Fitting an antibody to a fish cystatin domain

Our target is a cystatin domain-containing protein from the Poeciliinae, a group of fishes. Its sequence is: MYILLFFLFYYFFYLNGWTEKRPESKDVQKAAQYAVEMFNKKAKNKVFFKLISITSAKSKVTNRINFKIIAILRSTICPKMKTIDLRNCILGKEQLKCQFVVTLDPGNSKYYLKSKKCHKVAKKG

The site spans part of a helix, several strands and their adjoining loops. We start from this antibody Fv: VH: QVQLVQSGAEVKKPGASVKVSCKAFGYTFDDNAVHWVRQAPGQGLEWVGWILPLGGFTNYAQKFQGRVTMTRDTSISTAYMELSRLRSDDTAVYYCARHKPFTPGLGIWGQGTMVTVSS VL: DIQMTQSPSSVSASVGDRVTIACRASESVSDYLNWYQQRPGKAPQLLIYAAKKASSGVPSRFSGSGSGTDFTLTINSLQPEDFATYYCQQSRSSPTTFGGGTKLEIK

Folding the sequences together gives this model.
Amino acid sequence: MYILLFFLFYYFFYLNGWTEKRPESKDVQKAAQYAVEMFNKKAKNKVFFKLISITSAKSKVTNRINFKIIAILRSTICPKMKTIDLRNCILGKEQLKCQFVVTLDPGNSKYYLKSKKCHKVAKKG
Amino acid sequence: QVQLVQSGAEVKKPGASVKVSCKAFGYTFDDNAVHWVRQAPGQGLEWVGWILPLGGFTNYAQKFQGRVTMTRDTSISTAYMELSRLRSDDTAVYYCARHKPFTPGLGIWGQGTMVTVSS
Amino acid sequence: DIQMTQSPSSVSASVGDRVTIACRASESVSDYLNWYQQRPGKAPQLLIYAAKKASSGVPSRFSGSGSGTDFTLTINSLQPEDFATYYCQQSRSSPTTFGGGTKLEIK
Repeated sequence: MYILLFFLFYYFFYLNGWTEKRPESKDVQKAAQYAVEMFNKKAKNKVFFKLISITSAKSKVTNRINFKIIAILRSTICPKMKTIDLRNCILGKEQLKCQFVVTLDPGNSKYYLKSKKCHKVAKKG
Repeated sequence: QVQLVQSGAEVKKPGASVKVSCKAFGYTFDDNAVHWVRQAPGQGLEWVGWILPLGGFTNYAQKFQGRVTMTRDTSISTAYMELSRLRSDDTAVYYCARHKPFTPGLGIWGQGTMVTVSS
Repeated sequence: DIQMTQSPSSVSASVGDRVTIACRASESVSDYLNWYQQRPGKAPQLLIYAAKKASSGVPSRFSGSGSGTDFTLTINSLQPEDFATYYCQQSRSSPTTFGGGTKLEIK
């Protein structure tokens, strides 16, 4: 009885809990890139923002794969245009700390940005 | 063209394990979950689980929890399903399947792998 | 788990007939309902997704309807190549589940 209850509790906890992910892992990187793409597409800002770093990442599996990502974004001097290669944009002054929740649907491979919460943070140096 | 090619038929004794492979062609392997579905002779379709190659996330039907392990090798675009402690009622054709790009539902299926469990 | 009940389990029909196959979910699956055709000795093929949308290359004689718990696959003007077993599948909730199948036979 107690051993079976322990395994059942462990199973439920694992399935319902968030698991830490390395920021550099390929799945986290793809989810973050999608989130920043959606941020740039829908935000009111006049310039592109670039992903600078991912400070933490977590995943949770339900019938979807959910990512919770804390990232640092920084403005560029590049105005929003269809053909700009963001890799070459000079960084601007504004820095944001953002929490993204990204969902990947394994039934159609579609990503969704479920939430974004961003605030300005001080640039050091 | 997009296709899934599975390993050949297997004959196993009760208590053994089987590992079926599913190699993907013409499609981005990492981003697309591979589902495993089996069909016993004369019976309907039964979902076993899925694996997302990107990150290796899995989701198994409860019936198979503890007996099935799904893995992948992204370097050769191949997914695997291993079923252990085989019984005669595990005799079935095992399919791998995935959705077409941006379309829900399992639009791309492997040819199936017959697994026969008999003494 | 969401149980999917198909009816009838088999149906005999002639070329040119209209055939209707029903699928009922034990709880709402919204429009997360797919239909598959499986010809003898072959892997299943996706016919209808999202309850009503035809997969690419599917003839217009196939149509799906319904939402929630009650769904229908309709084949208008049955053709010889339509002999097969048809399955519904809900994809709203894990585990995804299939109906028991409907075998379509020629008279």

Antibody residues are marked HC for heavy chain or LC for light chain, and numbered sequentially along each. Unmarked residues are the target's. Every structure and binding effect we discuss is a computed prediction, not a measurement.

At the outset, the second HC binding loop covers a hydrophobic patch of Val61, Ile65, Phe67, Leu104 and Pro106. The first offers aspartates to Lys26 and Lys30 on the helix, and the third lies along Gly107 to Lys110. The LC touches Asn63.

Does swapping HC Phe57 to Tyr gain or lose affinity? It is predicted to gain. The ring, in the second loop, still rests against Asp27, Ser59, Val61, Ile65 and Phe67, and the residue now hydrogen bonds to Lys21, Asp27 and Ser59. A hydroxyl seems to suit this polar rim of the hydrophobic patch. We keep the swap.

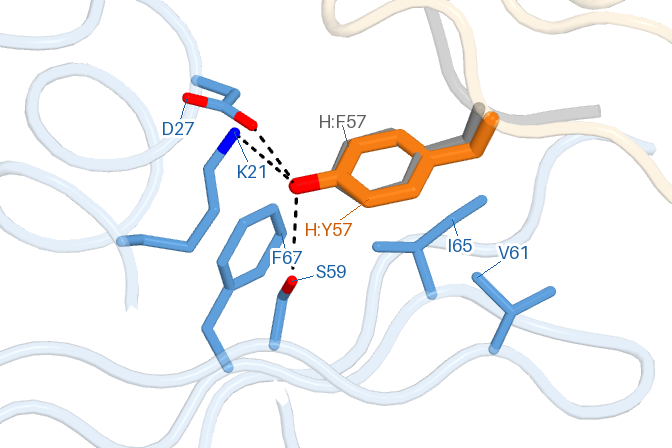
HC Phe57 to Tyr among Lys21, Asp27, Ser59, Val61, Ile65 and Phe67, with the old side chain gray, the new one orange and target residues blue. The close-ups each come from a single predicted structure, whose polar contacts are dashed; the text follows the consensus of the predictions, so the two can differ.

With HC Pro101 to Gly, is binding tightened or loosened? Tightened, by the look of the prediction. This third-loop proline has no lasting target contact, and glycine only grazes Asn108. Next door, however, HC Phe102 gains contact with Ser109, while LC Arg92 loses its backbone hydrogen bond to Asn63. A freer backbone may let the loop settle against the target. The glycine stays.

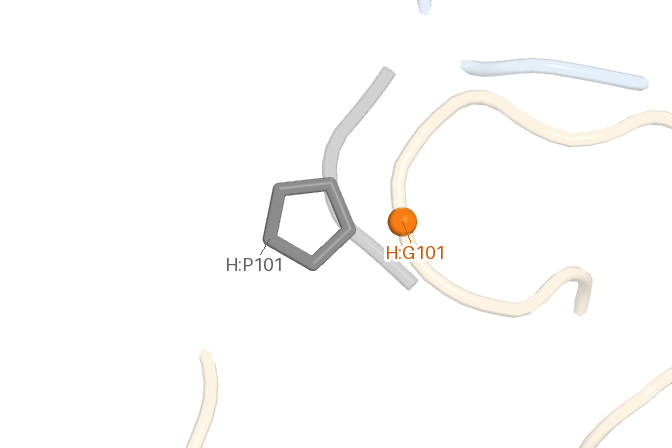
HC Pro101 to Gly, with no target residue near enough to draw.

How does the HC Asp31 to Trp mutant compare with the best design so far? Its predicted affinity falls short. Tryptophan lies against Lys30 and keeps the backbone hydrogen bond to Ser109, but the salt bridge to Lys30 is gone. So are the bridge from HC Asp30 to Lys26 and the hydrogen bond from HC Tyr57 to Ser59. Bulk is apparently a poor substitute for negative charge beside these lysines, and the aspartate remains.

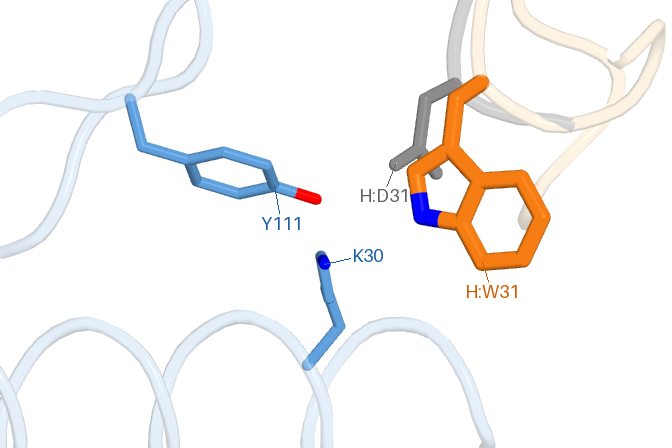
HC Asp31 to Trp beside Lys30 and Tyr111.

What should we expect from HC Phe102 to Tyr? Probably unchanged binding. Either ring sits against Ser109 and Lys110, and the added hydroxyl finds no hydrogen-bonding partner on the target. We stay with phenylalanine.

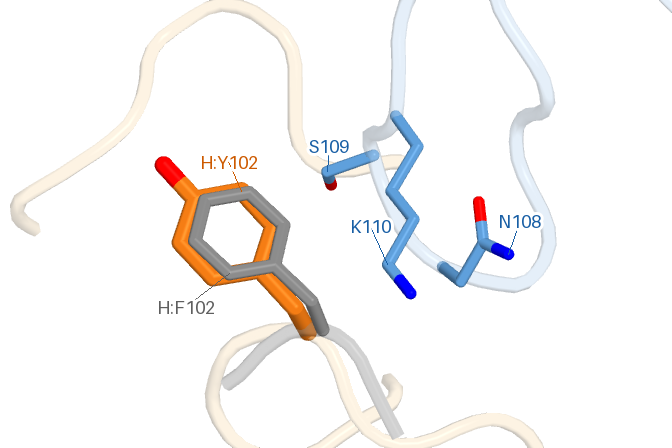
HC Phe102 to Tyr beside Asn108, Ser109 and Lys110.

Will the target be bound less tightly after HC His99 to Asn? No, more tightly, as modelled. The smaller amide keeps the hydrogen bond to Ser109 and the contacts with Gly107 and Asn108, though it stops packing against Ser109. Meanwhile HC Asp31 reaches Leu104 and hydrogen bonds to Tyr111, and HC Pro104 meets Asn108. Perhaps a compact polar residue in the third loop lets its surroundings fit more closely. We carry it forward.

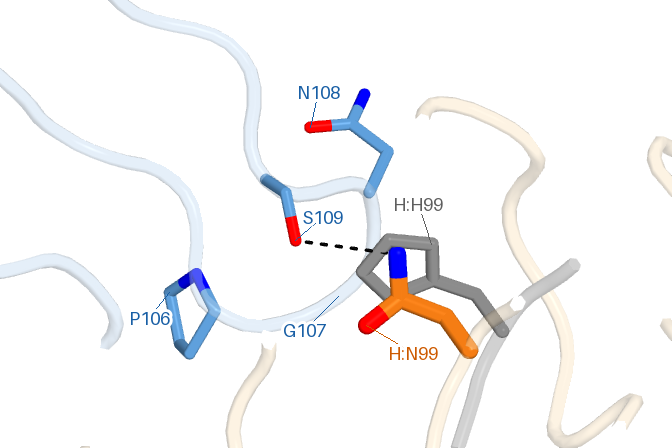
HC His99 to Asn with Pro106, Gly107, Asn108 and Ser109.

Can you tell me whether HC Gly101 to Pro gains or loses affinity? It is predicted to lose a great deal. Glycine's faint contacts with Asn108 and Ser109 vanish, HC Phe102 leaves Ser109, and HC Asp31 leaves Leu104. We have now seen this exchange in both directions, and both suggest that proline's rigid ring holds the loop in a less suitable shape. Glycine keeps its place.

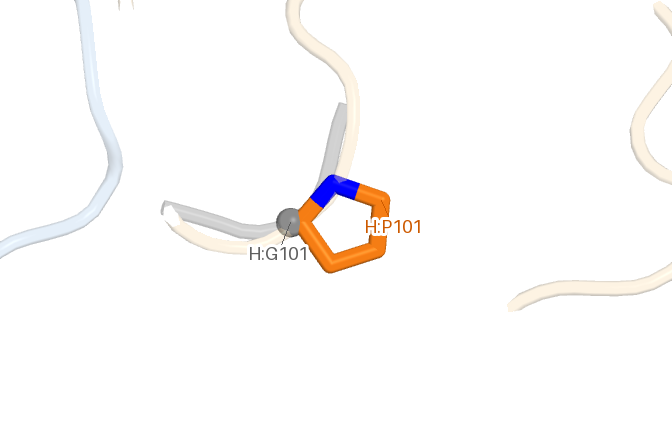
HC Gly101 to Pro, with no target residue within drawing distance.

Now that HC Asn99 is present, does HC Phe102 to Tyr tighten or loosen binding? Seemingly neither, in the computation. Tyrosine again reproduces the contacts with Ser109 and Lys110 and adds nothing, so we leave it aside.

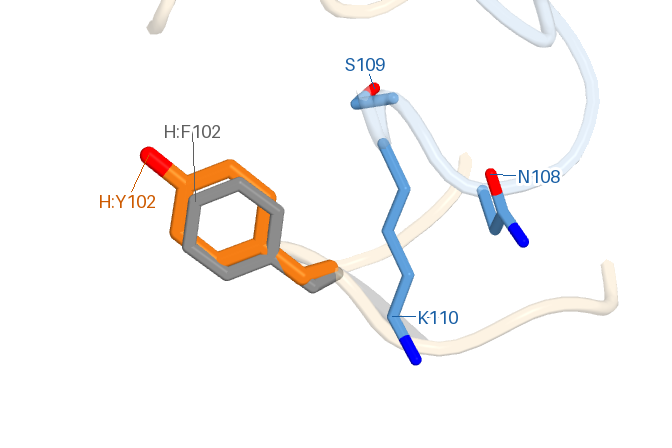
HC Phe102 to Tyr, shown with Asn108, Ser109 and Lys110.

Where does the HC His35 to Ala mutant stand against the best design so far? It matches it closely in predicted affinity. Histidine, at the end of the first loop, only brushes Pro106, and alanine has no steady contact, so there seems little to lose. HC Asp31 also gives up its contact with Leu104 and its hydrogen bonds to Ser109 and Tyr111, at no evident cost. The swap is not kept.

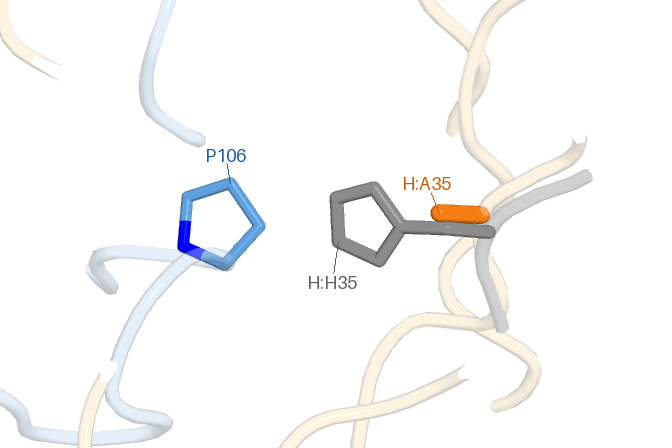
HC His35 to Ala near Pro106.

What is the expected outcome of HC Asn32 to Leu? Probably much weaker binding. This first-loop asparagine hydrogen bonds to Ser109, whereas leucine, similar in size but nonpolar, hardly reaches it. HC Asp31 loses its hold on Leu104 and Ser109, and HC Trp50 slips off Val61. New contacts from LC Tyr32 and LC Ser91 to Asn108 do not compensate. The amide likely helps position the loop, and we retain it.

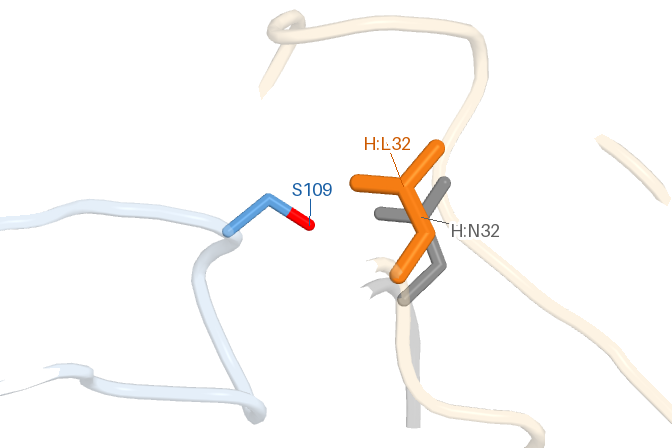
HC Asn32 to Leu near Ser109.

Will the target be held less tightly after HC His35 to Trp? No, the prediction is a tighter hold. Where histidine skims Pro106, tryptophan presses against it and hydrogen bonds to its backbone. HC Asp31 loses the same contacts as in the alanine mutant, so the gain plausibly comes from the large indole spanning a gap that neither smaller residue fills. We adopt it.

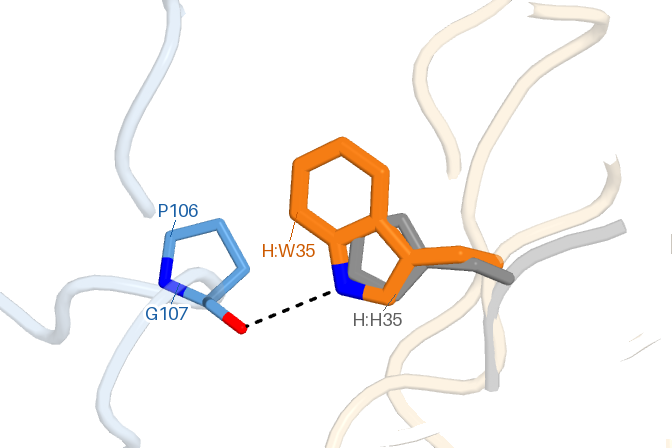
HC His35 to Trp beside Pro106 and Gly107.

Does HC Thr103 to Ser gain or lose affinity? Neither; computed affinity is about the same. Both residues sit at the fringe of Gly107 and Asn108, so threonine's methyl group appears to matter little. HC Tyr57 picks up a hydrogen bond to Ser59 without clear benefit. Threonine stays.

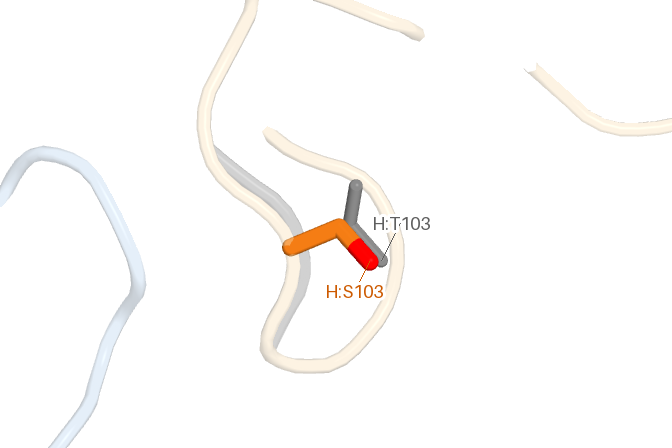
HC Thr103 to Ser, with no target residue close enough to show.

With HC Trp50 to Thr, is binding tightened or loosened? Greatly loosened, the prediction says. Tryptophan spreads over Val61, Ile65 and Pro106, a surface that a small polar side chain presumably cannot cover. The mutant cannot be placed reliably on the target, so we cannot describe its contacts. We keep tryptophan.

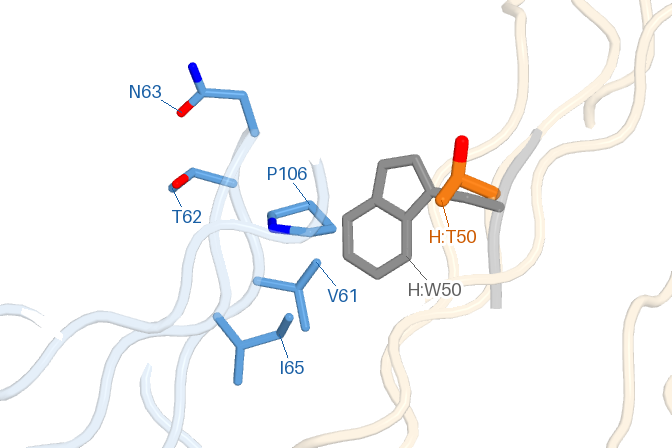
HC Trp50 to Thr, with the mutant laid onto the earlier design's pose beside Val61, Thr62, Asn63, Ile65 and Pro106.

How would you rank HC Thr58 to Ala against the best design so far? The two are about level in predicted affinity. Either residue makes only glancing contact with Val61, which may explain the indifference. The hydrogen bond from HC Tyr57 to Ser59 appears here too, and we move on without the swap.

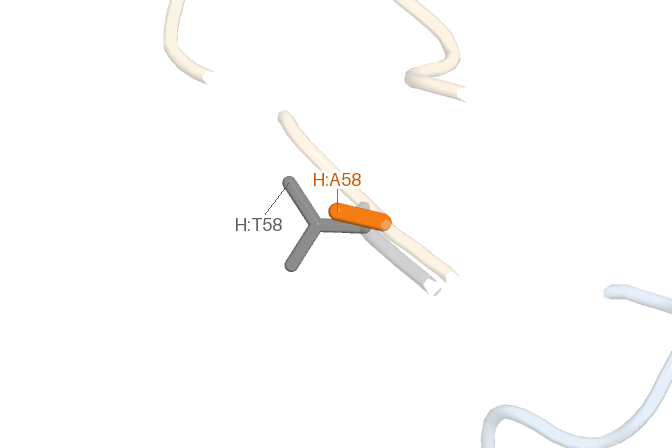
HC Thr58 to Ala, with no target residue near enough to appear.

What do you expect of HC Leu54 to Lys? Binding is predicted to diminish. Leucine leans on Lys26 and Asp27 of the helix. Lysine keeps the contact with Asp27, loses the one with Lys26, and brings its positive charge close to Lys30. Repulsion is a likely cause, and leucine remains.

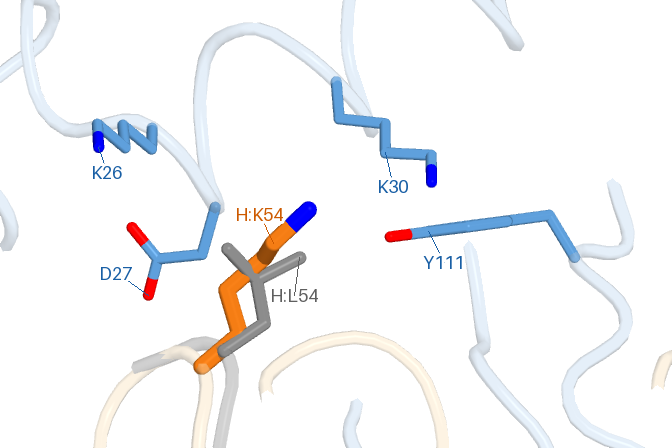
HC Leu54 to Lys among Lys26, Asp27, Lys30 and Tyr111.

Will binding be weaker after HC Tyr57 to Phe? No, it is modelled as about equally tight. The hydrogen bonds to Lys21 and Asp27 disappear while the ring keeps all its packing. Recall that tyrosine helps in the starting design. Its advantage may depend on the surrounding residues, though the contacts do not show why. Tyrosine stays.

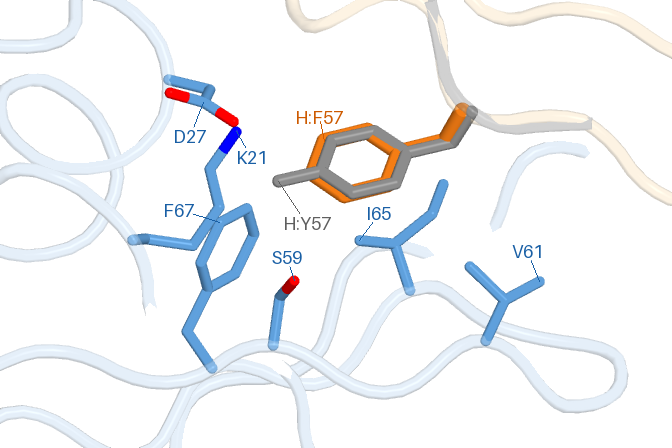
HC Tyr57 to Phe among Lys21, Asp27, Ser59, Val61, Ile65 and Phe67.

Would you say HC Phe102 to His gains or loses affinity? Neither, by prediction. Histidine keeps the contacts with Ser109 and Lys110 and adds a hydrogen bond to the Ser109 backbone, while HC Tyr57 bonds to Ser59. Polar groups must shed water to pair up, which may cancel the benefit. We keep phenylalanine.

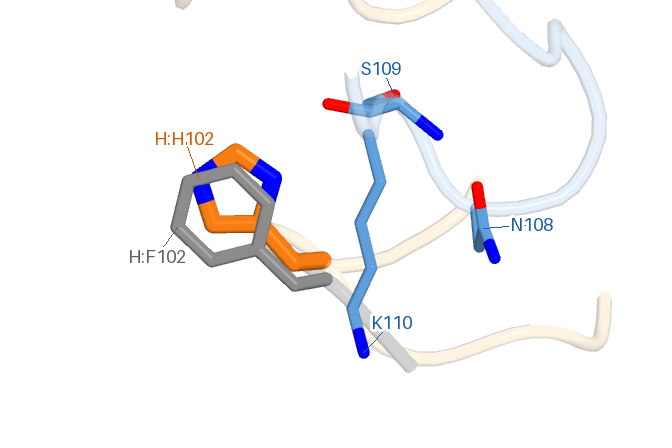
HC Phe102 to His beside Asn108, Ser109 and Lys110.

With HC Trp50 to Ile, is the grip tightened or loosened? Far looser, by the look of the model. The antibody takes a different pose, in which this position meets Ile77 and Asn88 instead of Val61, Ile65 and Pro106. Taken with the threonine mutant, this suggests that the patch needs a broad ring and that hydrophobicity alone is not enough. Tryptophan stays.

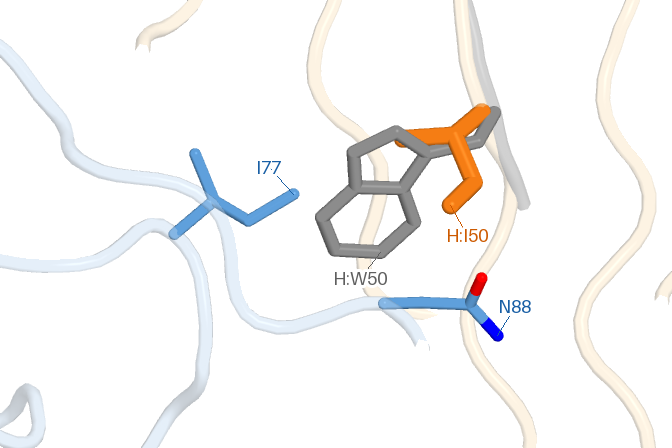
HC Trp50 to Ile near Ile77 and Asn88, with the old binder laid onto the new pose.

The best design overall carries HC His35 to Trp, HC Phe57 to Tyr, HC His99 to Asn and HC Pro101 to Gly. It is predicted to bind far better than the start, through a confidently modelled interface. Its sequence is: VH: QVQLVQSGAEVKKPGASVKVSCKAFGYTFDDNAVWWVRQAPGQGLEWVGWILPLGGYTNYAQKFQGRVTMTRDTSISTAYMELSRLRSDDTAVYYCARNKGFTPGLGIWGQGTMVTVSS VL: DIQMTQSPSSVSASVGDRVTIACRASESVSDYLNWYQQRPGKAPQLLIYAAKKASSGVPSRFSGSGSGTDFTLTINSLQPEDFATYYCQQSRSSPTTFGGGTKLEIK

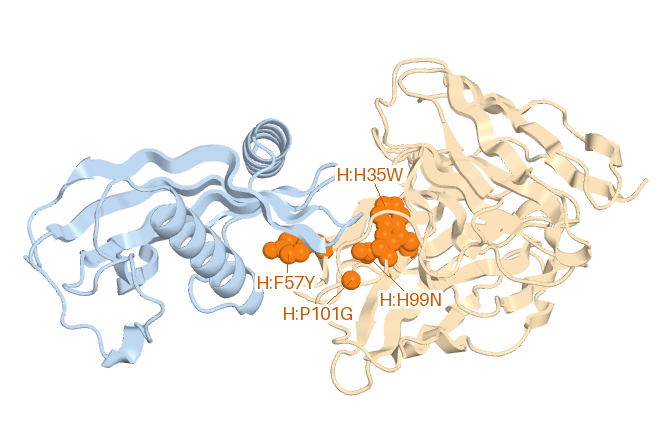
The whole final complex, with the target pale blue, the binder pale orange and side chains that differ from the start as orange spheres.

So what does this target want? The predictions favor broad aromatic cover of its hydrophobic patch: HC Trp50 over Val61, Ile65 and Pro106, HC Trp35 against Pro106 and its backbone, and a ring at HC 57, where tyrosine matches or beats phenylalanine. At Ser109 they favor small hydrogen-bonding amides, HC Asn32 and HC Asn99, with flexible HC Gly101 nearby. Facing the helix, they favor acidic HC Asp31 and uncharged HC Leu54.

They tolerate phenylalanine, tyrosine or histidine at HC 102, alanine at HC 58 and serine at HC 103. They count against a positive charge at HC 54 or a bulky neutral residue at HC 31, and most strongly against proline at HC 101, leucine at HC 32 and a smaller, nonaromatic side chain at HC 50.